# Designing a minibinder against an Mth938-like protein

The target is an Mth938-like domain-containing protein from a Candidatus Acetothermia bacterium.

Target sequence: MVSVKVSSYRFGSVRIDGKTYRHDVLLIGDEILHPWERREGHSLHPDDLTWLITREPKTLIVGTGAFGRLRVPEETKAWLTKQGIELIALPTKEAIVEYNRRVAAGERAACGLHLTC

Its binding site combines strand residues R10, S13, R15 and T20, loop residues F11, G12, R22, H42, F67, R69, T116 and C117, and the helical residue K93. The binder is a helical protein of 94 residues.

Starting binder: SEAEMARMLLAVASAPAEETDRALREFERRLAQVDLPDAEAFEILDHYSRMARILVDFWQGGLITREQFDRGKQQLKEDTQEAMREWAEKMRRQ

Folding the sequences together gives this model.
């Protein structure tokens, strides 16, 4: 299984596999959902993750923005637990480091990256 | 010109916090009226002005601190400089 790594992040943009994305993204393996639009801009809902769940990640790493403003409500945490998915939520720069570390270790990890606040 | 517009956007990022929104509104007005011949340069300037607008709105709404706002502006300044430098390098090769 080949997983692409995130090579760099700037406020509002991220570089993945030689291409620059200027909207939020979901990423697993070599598949990217772009733009990743959420039901609420700064709150993560289970409906926002339908595309990702069908791809069966072991771990979902959520980049909560440069200042951590994307919240993961308790409803969504409970829902992910029911799906058997480990959740890690971190400010986006740190989330990318953790995602890259896990895919380098061979884990089936996914990330959802909020690129602004 | 693209260089003139880039300098204006960098000046927005460098403005005192209390003046950033006013400076950004002036930049937004100028960008809407300017006829830039290179579409990529326009897209770079448009993108980073929209990022600046997000920072200003969040700070004015009390959603980020003054320190986060200042750090975000510095990051936008650096990102804009890098993007315009890369664009200019590409233009010289053509």
């Amino acid at each position: 299984m080949v997983s692409v790594k995130v090579s760099s992040y700037r406020f509002g943009s991220v570089r993945i596999d030689g291409k620059t994305y200027r909207h939020d993204v979901l990423l697993i393996g070599d598949e990217i959902l772009h733009p990743w639009e959420r039901r609420e801009g700064h709150s993560l809902h289970p409906d926002d993750l339908t595309w990702l769940i069908t791809r069966e990640p072991k771990t979902l790493i959520v980049g909560t923005g440069a200042f951590g403003r994307l919240r993961v409500p308790e409803e969504t945490k409970a829902w992910l637990t029911k799906q058997g998915i480990e959740l890690i939520a971190l400010p986006t720069k740190e989330a990318i480091v953790e995602y890259n570390r896990r895919v380098a270790a061979g884990e089936r990890a996914a990330c959802g990256l909020h690129l602004t606040c | 010109s693209e260089a003139e517009m880039a300098r204006m956007l960098l000046a927005v990022a460098s403005a005192p916090a209390e003046e950033t929104d006013r400076a950004l509104r002036e930049f937004e007005r100028r960008l809407a009226q300017v006829d830039l011949p290179d579409a990529e340069a326009f897209e770079i300037l448009d993108h980073y002005s929209r990022m600046a607008r997000i920072l200003v709105d969040f700070w004015q709404g009390g959603l980020i601190t003054r320190e986060q706002f200042d750090r975000g502006k510095q990051q936008l300044k650096e990102d804009t400089q890098e993007a315009m430098r890369e664009w200019a390098e590409k233009m010289r090769r053509q």

Initially, binder helix 3 lays H47, M51, I54, L55 and F58 against the target's loops, helped by L63, I64 and Q68. On helix 4, D79 and E82 form salt bridges with target R10.

All structures and effects on binding here are computer predictions, not measurements. Each step mutates the working design, the best so far, and is compared with it.

## The acidic residues opposite target R10

What does D79E do on helix 4? Predicted affinity decreases. Like the aspartate, the glutamate rests against target R10 and forms a salt bridge with it. The extra methylene adds no new partner, and the contacts do not explain the loss.

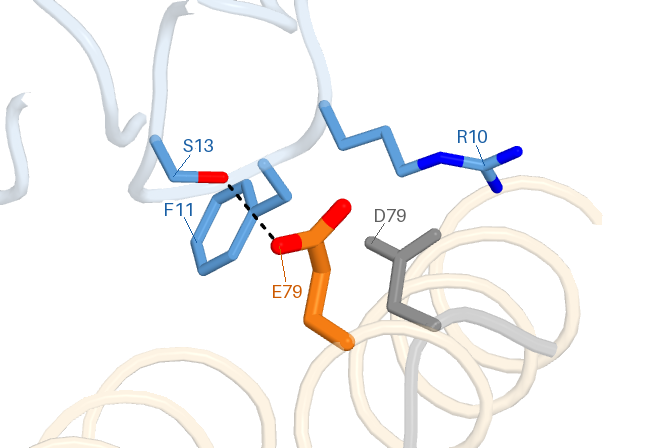
D79E near target R10, F11 and S13, with the old side chain in gray, the new one in orange and target residues in blue. Only one of the repeated predictions is pictured each time, with dashes for its possible hydrogen bonds; only those that persist from model to model count as bonds in the text.

And E82D, the reverse swap a turn further along? Predicted binding is essentially unchanged. The shorter acid still pairs with target R10, so either length seems to serve. The starting sequence remains the working design.

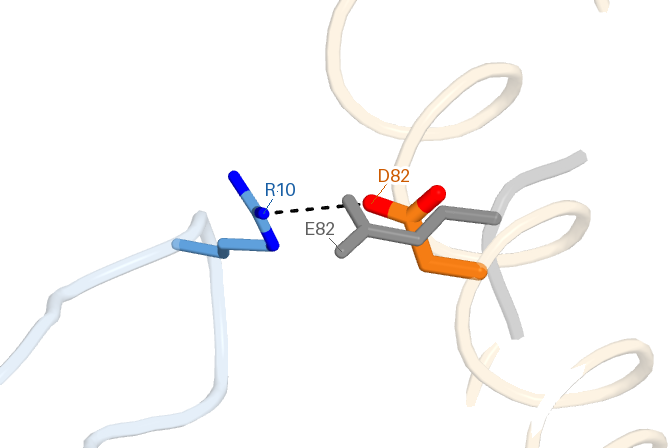
E82D with target R10.

## Helix 3, helix 4 and a binder loop

How does F58M on helix 3 fare? It ranks about the same and is not kept. The phenylalanine lies against target H42, R69 and C117, while the flexible methionine touches F67 and C117. Binder H47 and Y48 gain hydrogen bonds to the target's G12 backbone and R22 respectively, but binder E82 loses its salt bridge to R10. These changes may cancel.

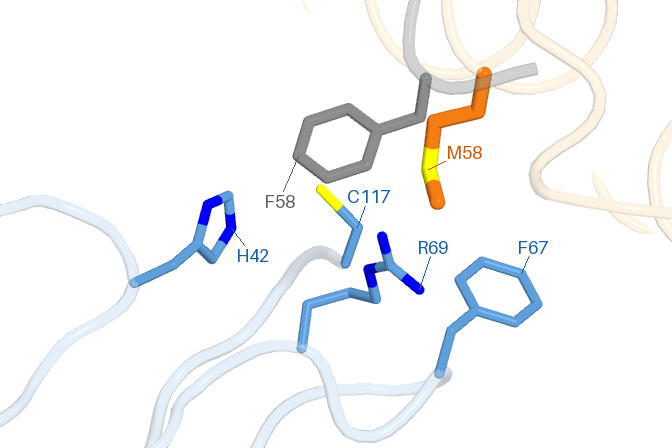
F58M among target H42, F67, R69 and C117.

What about L76F on helix 4? It is predicted to impair binding. The leucine has no consistent target contact, and with phenylalanine the complex cannot be modelled reliably. The larger ring may disturb local packing, but that is conjecture.

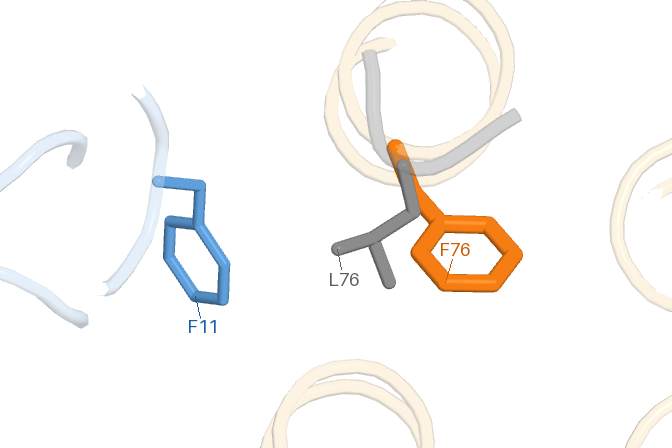
L76F with target F11.

Does D38S, in a binder loop, matter? The ranking stays about level. Neither residue makes lasting contact with the target, which probably explains why the charge is dispensable. The working design stays as it is.

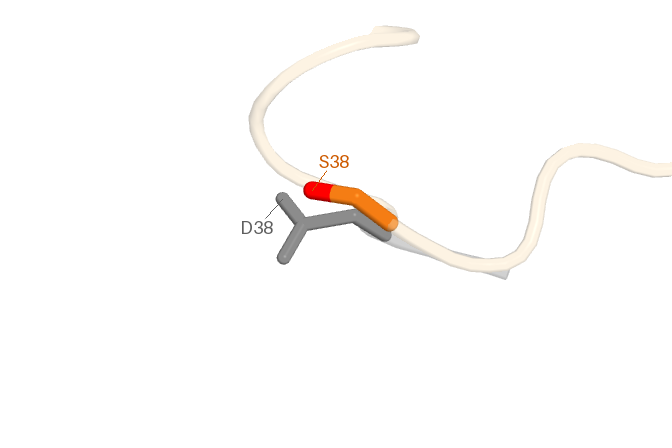
D38S, with the old binder laid onto the new pose and no target residue close enough to draw.

## Helix 4 along target residues 10 to 15

What happens with Q75H? The design is inferior by the score. The glutamine only grazes target R10 and F11, and the histidine variant yields no trustworthy pose, so the ring's contacts are unknown.

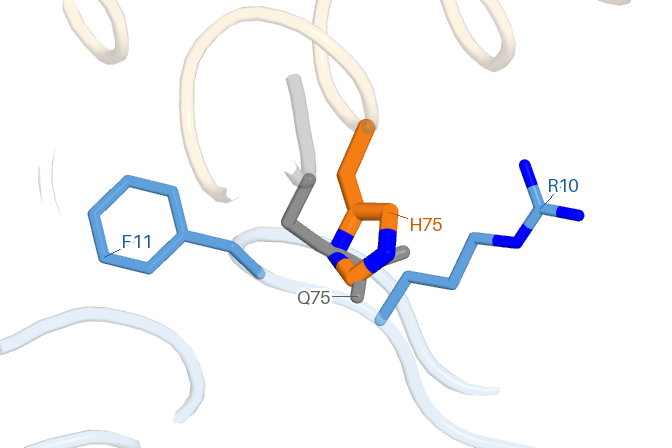
Q75H with target R10 and F11.

What happens with Q75E? Predicted affinity increases greatly, and this becomes the working design. Where the glutamine makes glancing contact, the glutamate lies along target R10 and hydrogen-bonds to the F11 backbone. A carboxylate is a strong acceptor for a backbone NH and suits the positive surroundings, which plausibly anchors the helix.

Helix 3 adjusts too. Binder H47 and Y48 gain hydrogen bonds to the G12 backbone and R22 respectively, and binder M51 settles against G12, although binder F58 leaves target H42.

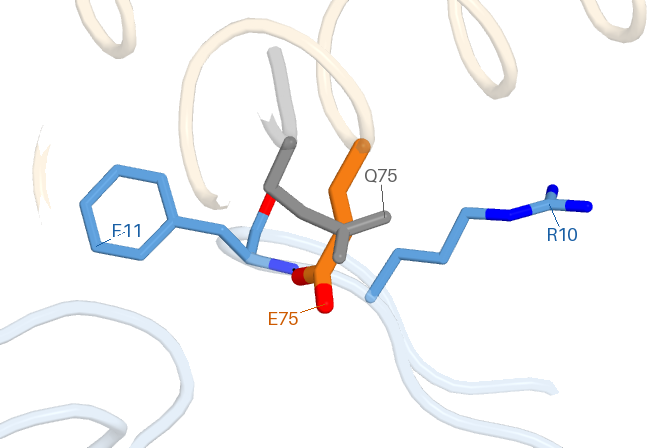
Q75E with target R10 and F11.

How does E86N, further along the helix, compare? Predicted binding is reduced. In the working design, binder E86 forms a salt bridge with target R15, whereas the shorter, neutral asparagine finds no regular partner. Losing that charge pair is the likely cost, and E86 stays.

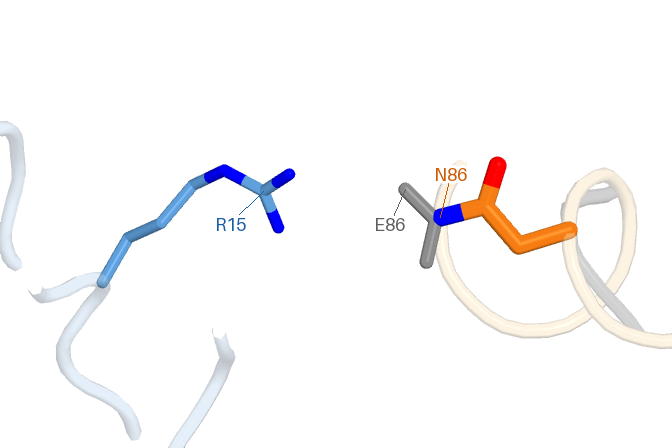
E86N with target R15.

What is the effect of E75A? The design ranks far worse. Alanine only brushes target F11, giving up the backbone hydrogen bond and the packing against R10. Binder H47 also loses its bond to G12, and M51 comes away from F11 and G12. New contacts of binder F58 with target H42 and binder L76 with F11 evidently do not compensate. E75, which is retained, appears to help seat the neighbouring helix as well as its own.

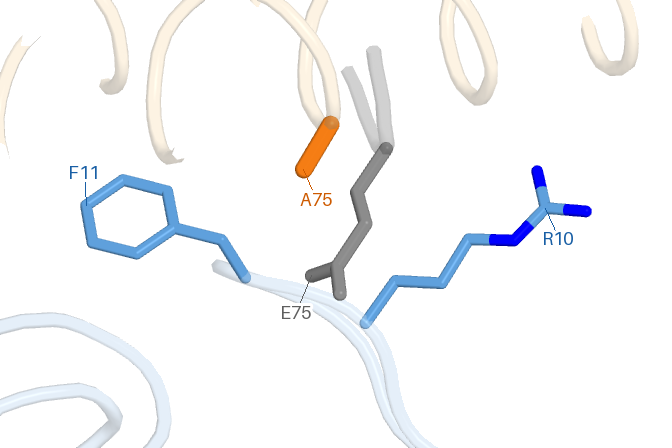
E75A with target R10 and F11.

## Around the target's F11 and C117 loops

What do M51R on helix 3 and E86I on helix 4 do together? Predicted affinity decreases sharply, and the pair is dropped. Beforehand, binder M51 nestles against target F11, G12 and T116, and E86 pairs with R15. The variant has no dependable pose. Arginine would put a positive charge in a largely nonpolar spot on a basic surface, and isoleucine cannot form a salt bridge. Either could contribute, and this step cannot separate them.

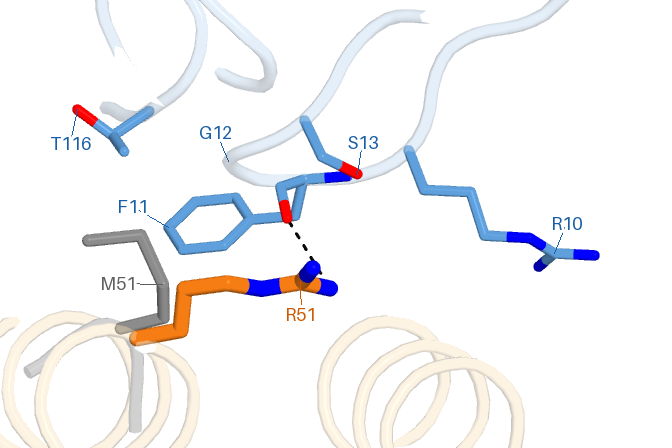
M51R among target R10, F11, G12, S13 and T116.

How does F58Y fare? It is predicted to improve binding and is carried forward. Tyrosine keeps the ring's contacts with target R69 and C117, and its hydroxyl shows no new bond, so the local contacts do not explain the gain.

Elsewhere, binder D79 switches its salt bridge from target R10 to R22, binder Y48 loses its hydrogen bond to R22, and M51 loses touch with G12. Binder R71 now sits near target K93, bringing two positive charges together.

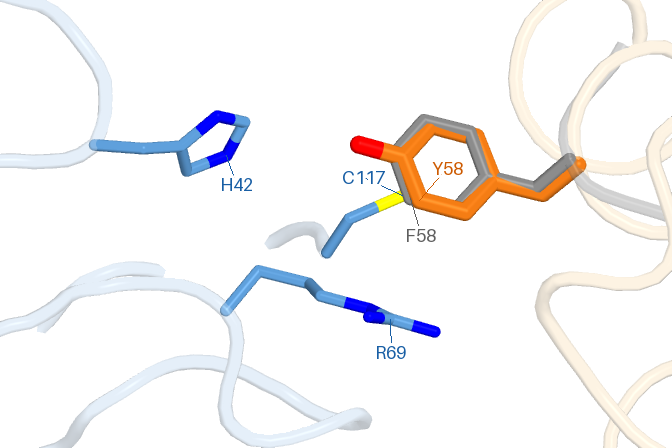
F58Y with target H42, R69 and C117.

What about E75L in this background? Predicted binding is greatly reduced. In the working design, the glutamate pairs with target K93 in addition to its R10 and F11 contacts. Leucine holds none of these. The salt bridge from binder D79 to R22 also goes, as does the close approach of binder R71 to K93. Together with the glutamine, histidine and alanine results, this suggests that bulk or polarity alone cannot replace the carboxylate, so E75 stays.

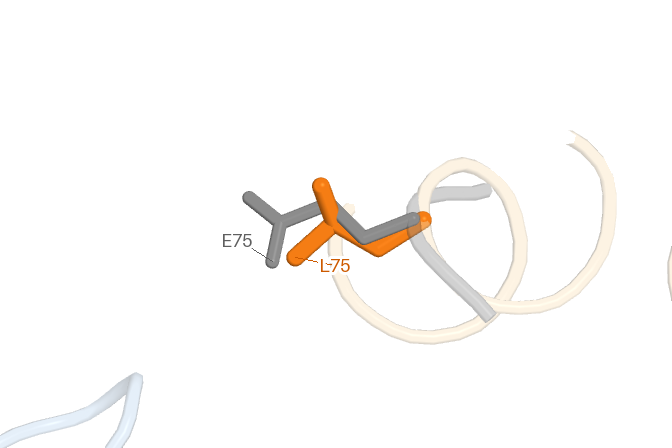
E75L, with the old binder laid onto the new pose and no target residue near enough to draw.

## Helix 4 between target F67, K93 and R22

How do Q68N and D79E perform as a pair? They rank worse and are not adopted. The shorter amide at binder position 68 still touches target F67. At 79, glutamate keeps the aspartate's hydrogen bond to target S13, adds packing there, and pairs with R10 instead of R22. Binder Y48, M51 and E86 regain contacts with R22, G12 and R15 respectively, so the contacts give no clear reason for the decline. The result agrees with D79E alone, though Q68N may share responsibility.

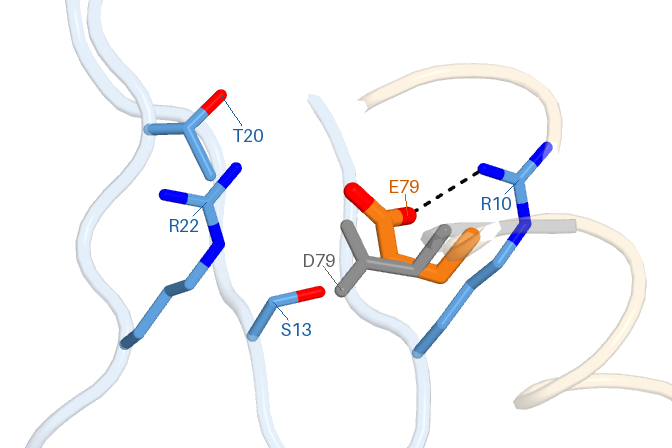
D79E with target R10, S13, T20 and R22.

How do R71E and D79G perform as a pair? The variant is superior by the score and becomes the working design. At binder position 71, a like-charge encounter with target K93 turns into a salt bridge. At 79, glycine gives up the aspartate's bonds to target S13 and R22 and only skims R10. Binder Y48 now rests on R22, M51 returns to G12, and E86 pairs with R15 again.

The charge reversal is an appealing explanation, but removing the side chain at 79 might also let the helices settle better. Neither mutation is tested alone, so the credit belongs to the pair.

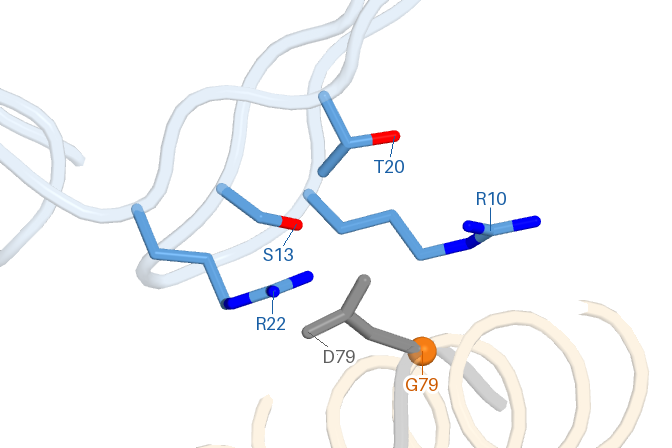
D79G with target R10, S13, T20 and R22.

## Binder positions 42 and 4

What does F42H do on binder helix 3? Predicted affinity holds about steady, and the mutation is not kept. Neither ring consistently engages the target, so the added polarity probably has little to act on.

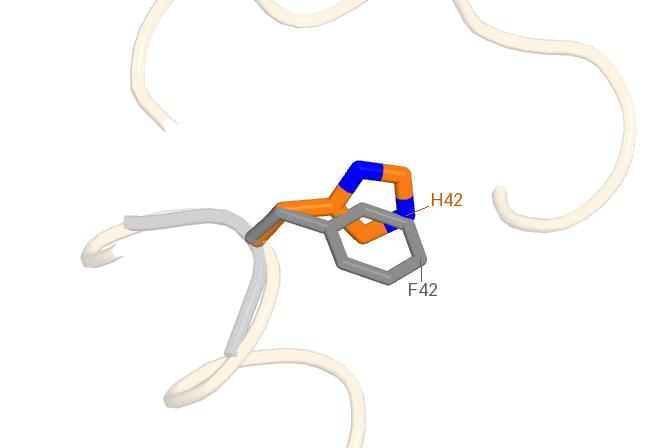
Binder mutation F42H, with no target residue close enough to draw.

And F42H combined with E4L on helix 1? This also ranks about the same, leaving the working design in place. Neither position has a stable target contact before or after, so the interface appears indifferent to both.

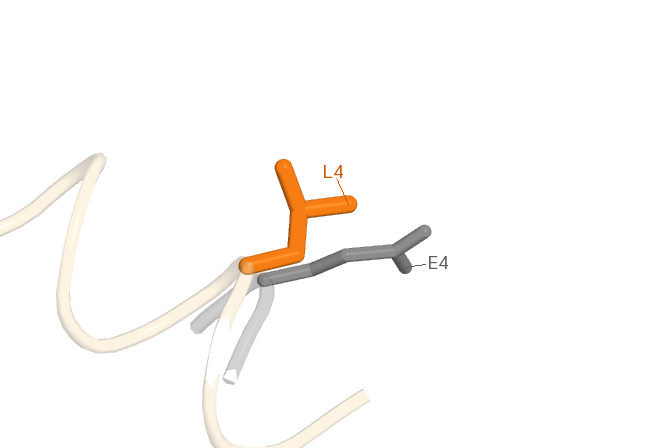
Binder mutation E4L, with no target residue near enough to draw.

## What the target wants

The best design overall carries F58Y, R71E, Q75E and D79G. It ranks far better than the start, and its interface is predicted with confidence.

Final binder: SEAEMARMLLAVASAPAEETDRALREFERRLAQVDLPDAEAFEILDHYSRMARILVDYWQGGLITREQFDEGKQELKEGTQEAMREWAEKMRRQ

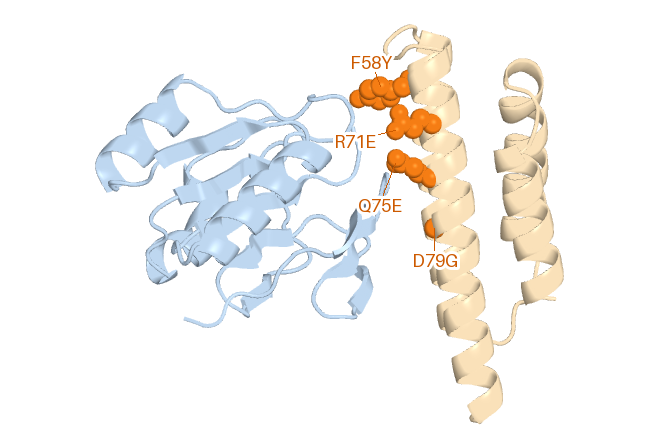
The whole final complex, with the target in pale blue, the binder in pale orange and side chains that differ from the start as orange spheres.

The predictions favor an acidic face on binder helix 4. The clearest requirement is glutamate at 75, which lies against target R10, hydrogen-bonds to the F11 backbone and pairs with K93. Around it, binder E71 meets K93, E78 and E82 meet R10, and E86 meets R15. Aspartate serves about equally at 82. Not every position needs an acid, since glycine at 79 is favored in combination with E71.

Beside this face, the modelled interface relies on nonpolar packing. Binder M51, I54 and L55 cover target F11, while L55, I64 and Q68 contact F67. Tyrosine is preferred at 58, against R69 and C117. Binder H47 bonds to the G12 backbone and joins Y48 against R22.

The predictions argue against neutral residues at binder position 75, phenylalanine at 76, glutamate at 79, asparagine at 86, and M51R combined with E86I. A positive charge facing target K93 also looks unhelpful, though that is not isolated. The changes tried at binder positions 4, 38 and 42 make little predicted difference.